# Substitutions in a minibinder against RecX

The target was regulatory protein RecX from Eubacteriales, possibly a single domain of it.

Target sequence: MMRRARDVQSPDLRTLSREELEEVYRKTLDLAAKLLSYRALSASALREKLIDKGCAEEAADYALAYLQEHGFQDDRKYAESTVRSYTRRGYGTLRIRQELRRRGIERDDADAVMEDCEPDLDAMLALLDKRLHGDLSDRKEVNKAVAALQRRGFLWEDIRRALNEYGASIDADFD

Starting binder, 68 residues: PSAEEQLEGFIQIFELYFGVNAKEMRKYIEYLNELGKSAEEKAELISKKYGMPEPFKNRLEEILKKME

Modelled complex:
């Protein structure tokens, strides 16, 4: 199997004149900016795309360093945005960590952004109410609701807290 | 994607991941349009206002030229 980027391999920049080398770096940086203008990318993902498009590794590393110095590529900010987006969509800690890993975010950055992440209690309560309609008496239906929250990546201790809060709200309404 | 969609995508990426205020940026672009600025002039003014390095300014200019 052959792809155009793999057939080029890593172009040997040592054979280029100064003017040719400057042009390679400029074109690589222009391509990187174009790729980022379509979607945010982690450093590792952007590097992979540049190499797949035929850029030399040295040119890809130059482009990444340039963008990072100017604040236009930052894995910490990308991870923070990812956490906010997935939390808003009703996902829990385990699912969010999985997505950060899939996007190529290093463990240190993922750990840092997750340290202050609180599970979204309102999202859990909304799912519980949607499935249970204020009725905690049917054990099978409660178990199904718990499984749904687990599939969204919530930890059991957080689900248990949400169940307690949901039960308390039902009891207060009856009074 | 249309030039308008490319501009919106450009703005949204900068708001979401790079700290650009998209609402203010859209208003500024419309202001520059009302002043009759060329795509080149708009890209230069926008890039200076938001601190864009030259590769992003060049990309923005390309998009804006398609909208002229």
């Amino acid at each position: 199997m052959m792809r155009r980027a793999r057939d080029v391999q890593s172009p040997d920049l040592r054979t280029l004149s100064r003017e040719e080398l400057e042009e390679v770096y400029r074109k690589t940086l222009d391509l990187a900016a174009k790729l980022l203008s379509y979607r945010a990318l982690s450093a590792s993902a952007l590097r992979e795309k540049l190499i797949d498009k035929g850029c030399a590794e040295e040119a890809a590393d130059y482009a990444l360093a340039y963008l990072q110095e100017h604040g236009f590529q930052d894995d910490r900010k990308y991870a923070e945005s990812t956490v906010r987006s997935y939390t808003r969509r009703g996902y829990g800690t385990l699912r969010i960590r999985q997505e950060l890993r899939r996007r190529g975010i290093e463990r240190d950055d993922a750990d840092a952004v997750m340290e202050d992440c609180e599970p979204d209690l309102d999202a859990m309560l909304a799912l519980l109410d949607k499935r249970l309609h204020g009725d905690l008496s049917d054990r099978k239906e409660v178990n199904k609701a718990v499984a749904a929250l687990q599939r969204r990546g919530f930890l059991w201790e957080d689900i248990r807290r949400a169940l307690n809060e949901y039960g308390a709200s039902i009891d207060a309404d009856f009074d | 994607p249309s030039a308008e969609e490319q501009l919106e995508g450009f703005i949204q990426i900068f708001e979401l991941y790079f700290g650009v205020n998209a609402k203010e940026m859209r208003k500024y672009i419309e202001y520059l349009n009302e002043l009759g600025k060329s795509a080149e002039e708009k890209a230069e003014l926008i890039s200076k206002k938001y601190g864009m390095p030259e590769p992003f300014k060049n990309r923005l200019e390309e998009i804006l030229k398609k909208m002229e």

All structures and outcomes here came from computational prediction, and none was measured in an assay.

## Helix 1 and helix 4

In round 1, predicted binding after I13E, Y17W and F56Y was worse than that of the running best, the starting design. On binder helix 1, I13 had packed against target L36 and R39, while Y17 grazed target A40, K77 and Y78. On helix 4, F56 had rested against target A33, L36, L67 and F72. The variant could not be placed reliably, and no single substitution could be blamed.

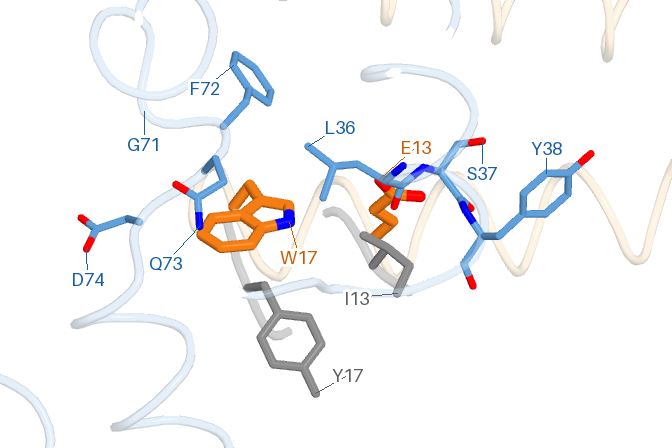
Y17W and I13E laid onto the earlier pose near target L36, S37 and F72, with old side chains gray, new ones orange and target residues blue. These views use one predicted model apiece and draw its polar contacts as dashes; a bond that most other predictions lack is treated as absent in the text.

Round 2 tested I13A, with no predicted change from the running best. Trimming the side chain that met target L36 and R39 seemed to cost little, though the pose was uncertain. Isoleucine stayed.

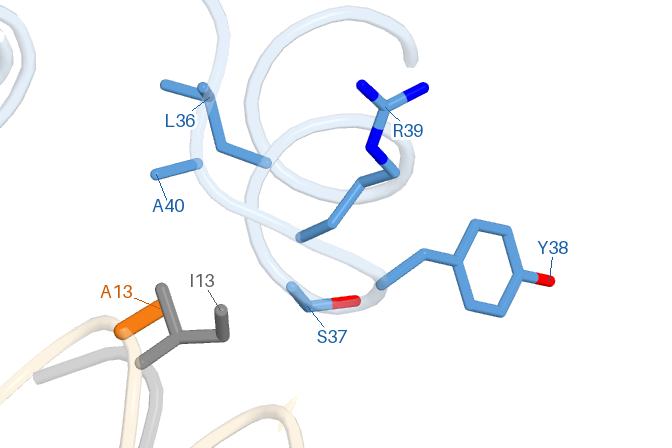
I13A beside target L36, S37 and R39.

In round 3, I13Q, F14M and L16Y were predicted to improve binding. Binder Q13 lay against target S37 and R39 and hydrogen-bonded to the A40 backbone, while M14 kept the phenylalanine's contact with target F72. Where L16 had only brushed target S81, Y16 packed against A40 and S81 and hydrogen-bonded to the serine. The added polar groups may have suited this surface, but the credit could not be divided. All three were carried forward.

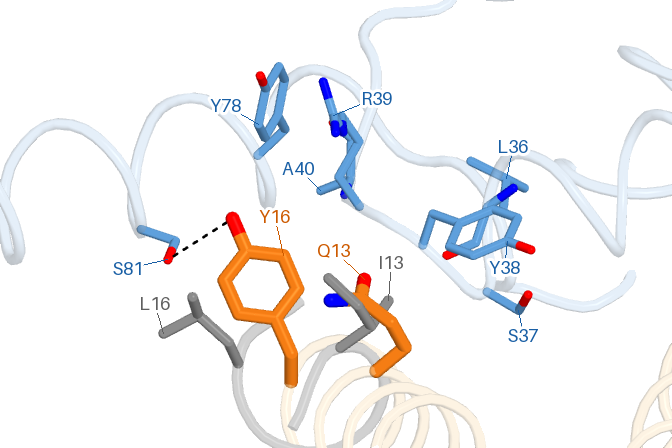
I13Q and L16Y near target R39, A40 and S81.

Round 4's E54G left the binder likely on par with the running best, and was not kept. E54, on helix 4, had hardly reached target Y66, and glycine made no lasting contact. Binder Y16 also lost its hydrogen bond to target S81, apparently at little cost.

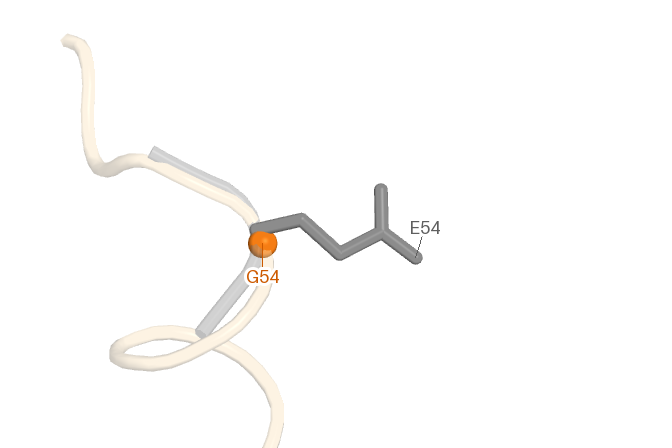
E54G, with no target residue close enough to draw.

## The contact with target S37

With F10I in round 5, the modelled association was disfavored relative to the running best. Binder F10, on helix 1, had packed against target S37, and the variant had no dependable pose. A shorter, branched side chain may have been a poor substitute for the flat ring.

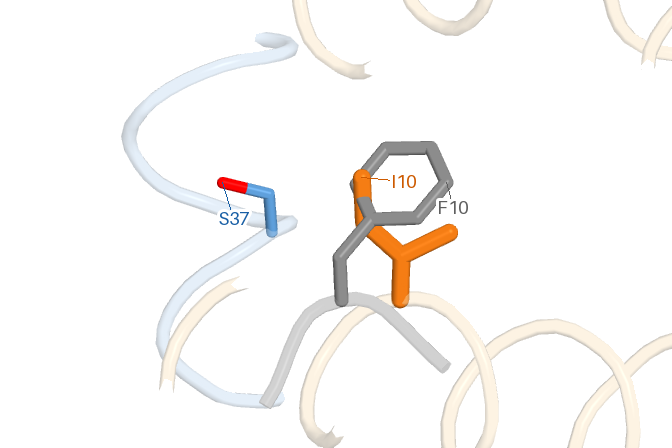
F10I beside target S37.

Round 6 compared F10Y with the running best, and the computed outcome was strongly positive for binding. Yet Y10 only skimmed target S37. Binder Y17 gained packing against target L36 and lost it against A40, while Y16 lost contact with target S81. The helix may have settled differently, but the contacts did not explain so large a gain. F10Y was kept.

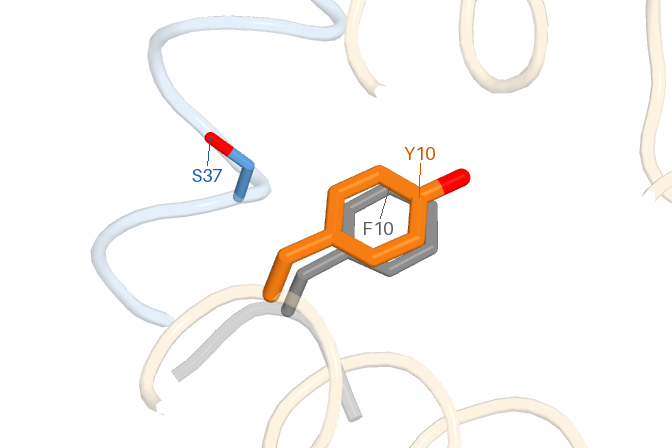
F10Y beside target S37.

## Around target L36 and F72

In round 7, predicted binding after F56L was far worse than that of the running best. The binder's phenylalanine had spanned target A33, L36, L67 and F72, and the variant yielded no trustworthy pose. Leucine is also hydrophobic, but was probably too small to cover this patch.

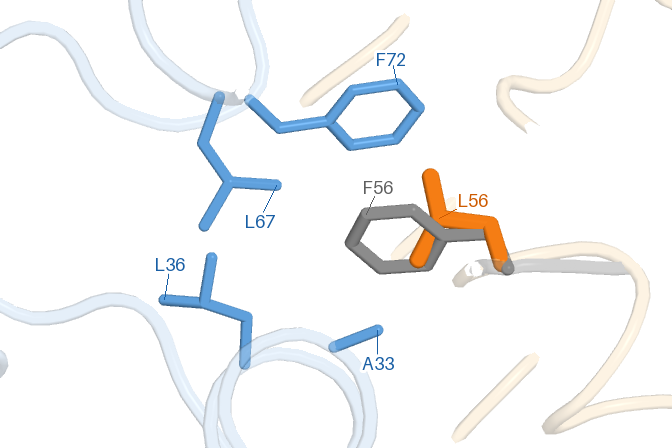
F56L laid onto the earlier pose among target A33, L36, L67 and F72.

Round 8's Q13N was a large predicted regression from the running best. Binder Q13 had lain along target S37, Y38 and R39 and hydrogen-bonded to the A40 backbone. Asparagine carries the same amide one carbon closer in, so reach may have mattered, though no reliable pose was available to confirm it.

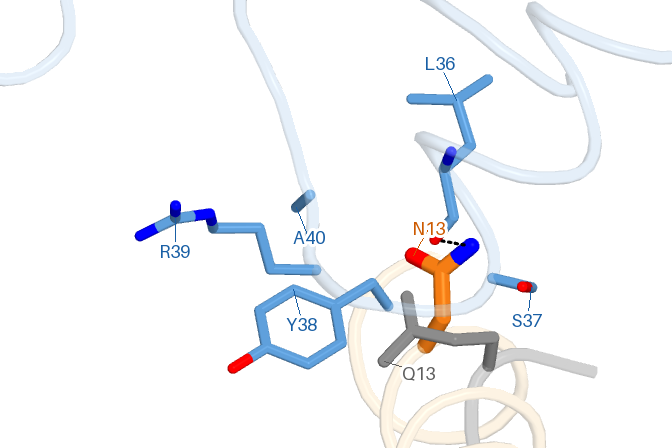
Q13N near target S37, Y38, R39 and A40.

In round 9, F18A was predicted to improve binding greatly. F18, on helix 1, had packed against target F72, which alanine scarcely reached. However, binder Y17 gained a hydrogen bond to the target R39 backbone and packing against A40, and Y16 again met target S81. Removing the ring may have let its neighbors seat better. F18A joined the running best.

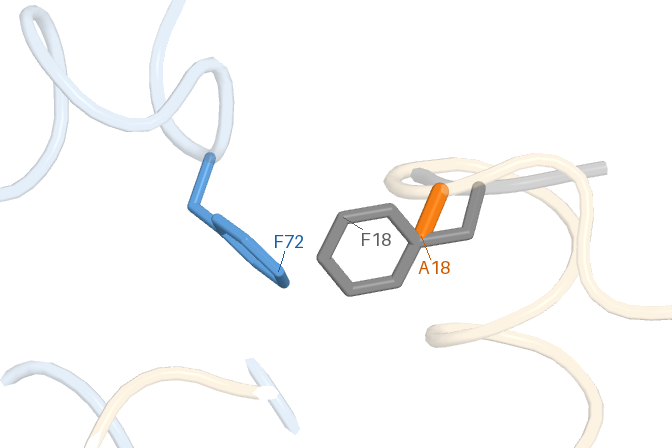
F18A beside target F72.

Round 10's P53W left the binder likely much looser than the running best. P53, in a binder loop, had nestled against target Y66, H70 and F72, and the variant could not be positioned with confidence. Tryptophan may have crowded those rings or freed a loop that proline had held in shape.

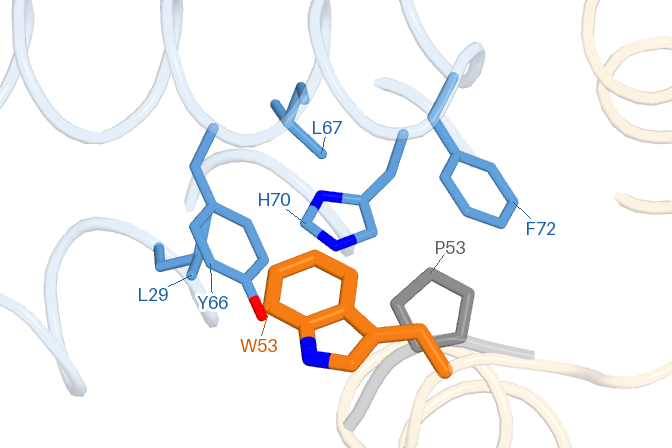
P53W near target Y66, H70 and F72.

## Along target L36 to L41

With Y17N in round 11, the modelled association was strongly disfavored relative to the running best. Binder Y17 had packed against target L36, A40 and F72 and hydrogen-bonded to the L36 and R39 backbone, while its own backbone bonded to target K77. N17 retained only the A40 packing and bonded to the target L41 backbone instead. Binder Y16 also lost hold of target K77. The small amide apparently could not replace a ring that both packed and carried a hydroxyl into reach.

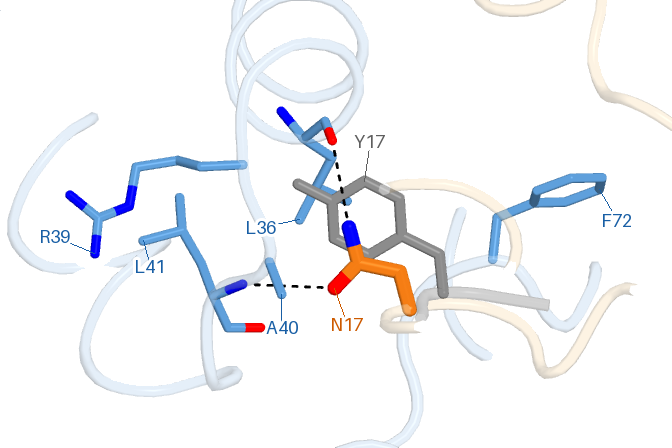
Y17N near target L36, R39, A40 and L41, with the old binder laid onto the new pose.

Round 12 combined Q13F, Y16H and N58H, and the computed outcome was strongly negative for binding. Binder F13 left target S37, Y38 and R39 for L36 and F72. H16 hydrogen-bonded to target S81 but gave up A40 and K77, while H58, on helix 4, preserved the hydrogen bond to target D30. Binder Y17 lost its bonds to the target L36 and R39 backbone, perhaps displaced by F13, though no substitution was isolated.

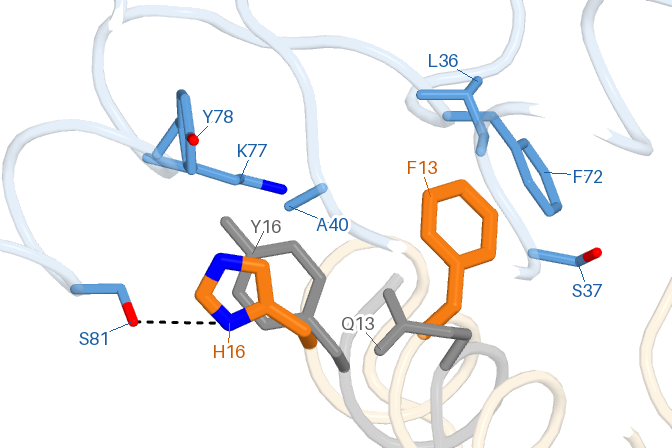
Y16H and Q13F near target L36, F72, K77 and S81.

In round 13, predicted binding after Q13D was far worse than that of the running best. The pose became uncertain, so any pairing with the nearby positive charge of target R39 could not be assessed. Like asparagine, aspartate may have been too short to follow glutamine along target S37 to R39.

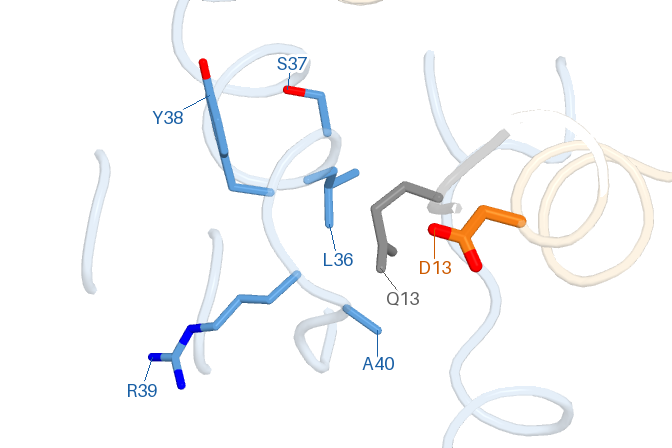
Q13D near target S37, Y38 and R39.

## The binder's N-terminus and both helices

Round 14's P1L, M14W and P55V gave a large predicted regression from the running best. Binder P1 had grazed target Y38, M14 had met target F72, and P55, on helix 4, had packed against target L29, A33 and Y66. Extra bulk at 14 or loss of the rigid proline at 55 could have been responsible, but there was no credible pose to inspect.

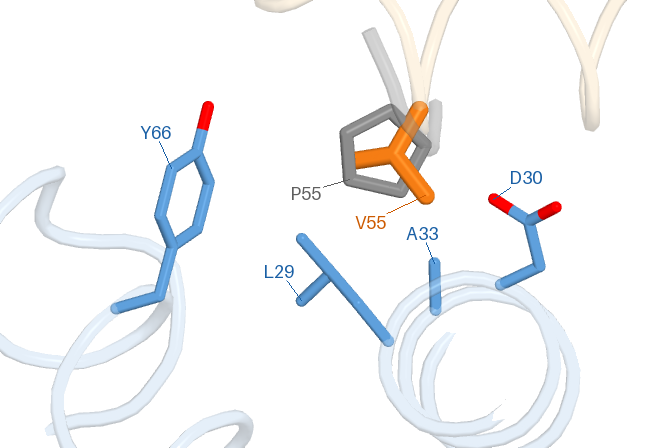
P55V near target L29, A33 and Y66.

In round 15, P1R, Y16L and F56L were predicted to weaken binding. Binder R1 gained packing against target Y38, but L16 only brushed the A40, K77 and S81 surface that tyrosine had covered. L56 kept target A33 and F72 while losing L36 and L67, consistent with the size explanation from round 7. Binder Y17 also traded its bonds to the target L36 and R39 backbone for one to L41. Why the loss was milder than with F56L alone was unclear.

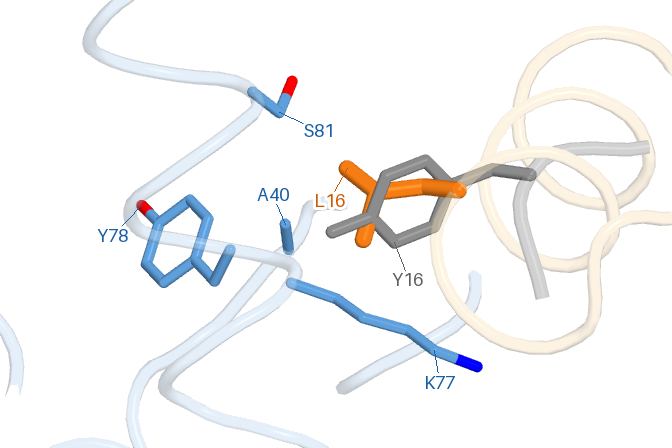
Y16L near target A40, K77 and S81.

Round 16's Q13D, Y17N and F56M left the binder likely much looser than the running best, with no settled pose. They replaced the side chains lying along target S37 to R39 and around L36 and F72. The first two had each been costly alone, so the methionine could not be judged.

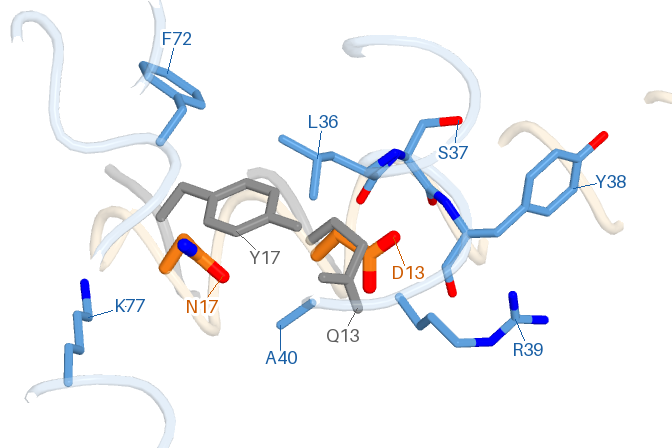
Y17N and Q13D laid onto the earlier pose near target L36, R39 and A40.

## Helix 4 and the adjoining loop

With Y17W, P55S and E62Q in round 17, the modelled association was strongly disfavored relative to the running best. The substitutions removed the tyrosine that bonded to the target backbone, the proline against target L29, A33 and Y66, and the charge behind binder E62's salt bridge with target K34. Any of these could have mattered, and the pose was unreliable.

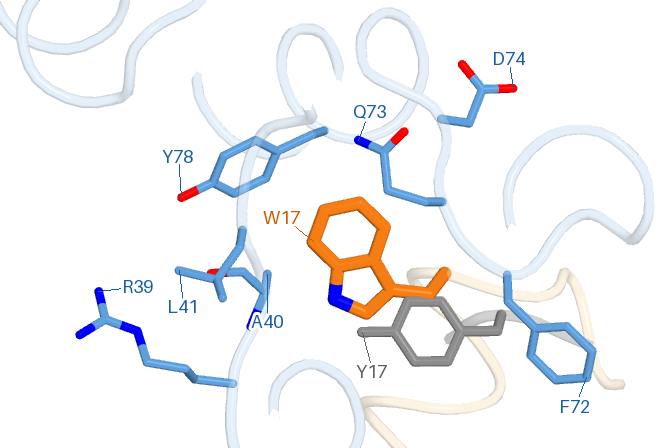
Y17W near target R39, A40 and F72.

Round 18 combined Q6L, P53E and E54L, and the computed outcome was strongly negative for binding. Binder L6 packed against target Y38, which glutamine had only grazed, while L54 made no persistent contact. E53 still met target H70 and F72 and exchanged packing on Y66 for a hydrogen bond, but binder P55 lost Y66. As in round 10, replacing the loop proline was a plausible cause, though here it was not isolated.

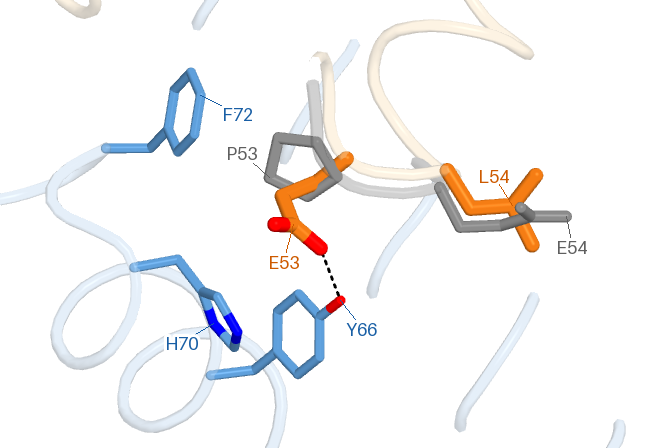
P53E and E54L near target Y66, H70 and F72.

## The final design

The best design overall came from round 9 and carried F10Y, I13Q, F14M, L16Y and F18A. It was predicted to bind far better than the start, with a confidently modelled interface.

Final sequence: PSAEEQLEGYIQQMEYYAGVNAKEMRKYIEYLNELGKSAEEKAELISKKYGMPEPFKNRLEEILKKME

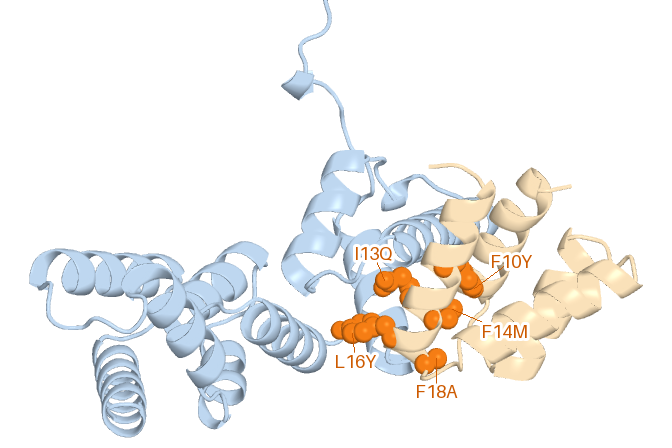
The whole final complex, with the target pale blue, the binder pale orange and side chains that differ from the start as orange spheres.

## What the predictions favor against RecX

On helix 1, the predictions favored tyrosine at binder 17, packing against target L36, A40 and F72 and bonding to the target backbone. They favored glutamine at 13 over the shorter asparagine or aspartate, tyrosine at 10, and alanine over phenylalanine at 18. Binder Y16 against target A40, K77 and S81, and M14 against target F72, belonged to the favored set but were never tested alone.

On the other part of the interface, they favored phenylalanine at binder 56 for the hydrophobic patch of target A33, L36, L67 and F72, and proline at 53 against target Y66, H70 and F72. Binder P55 added packing. At the polar edge, binder N58 bonded to target D30, R59 to target S37 and Y38 despite the like charge of nearby K34, and E62 paired with K34. Their individual value was not established.

The predictions argued against shrinking binder 17 or 56, and against isoleucine at 10 or tryptophan at 53. New packing against target Y38 from the binder's N-terminal end never made up for the changes that accompanied it.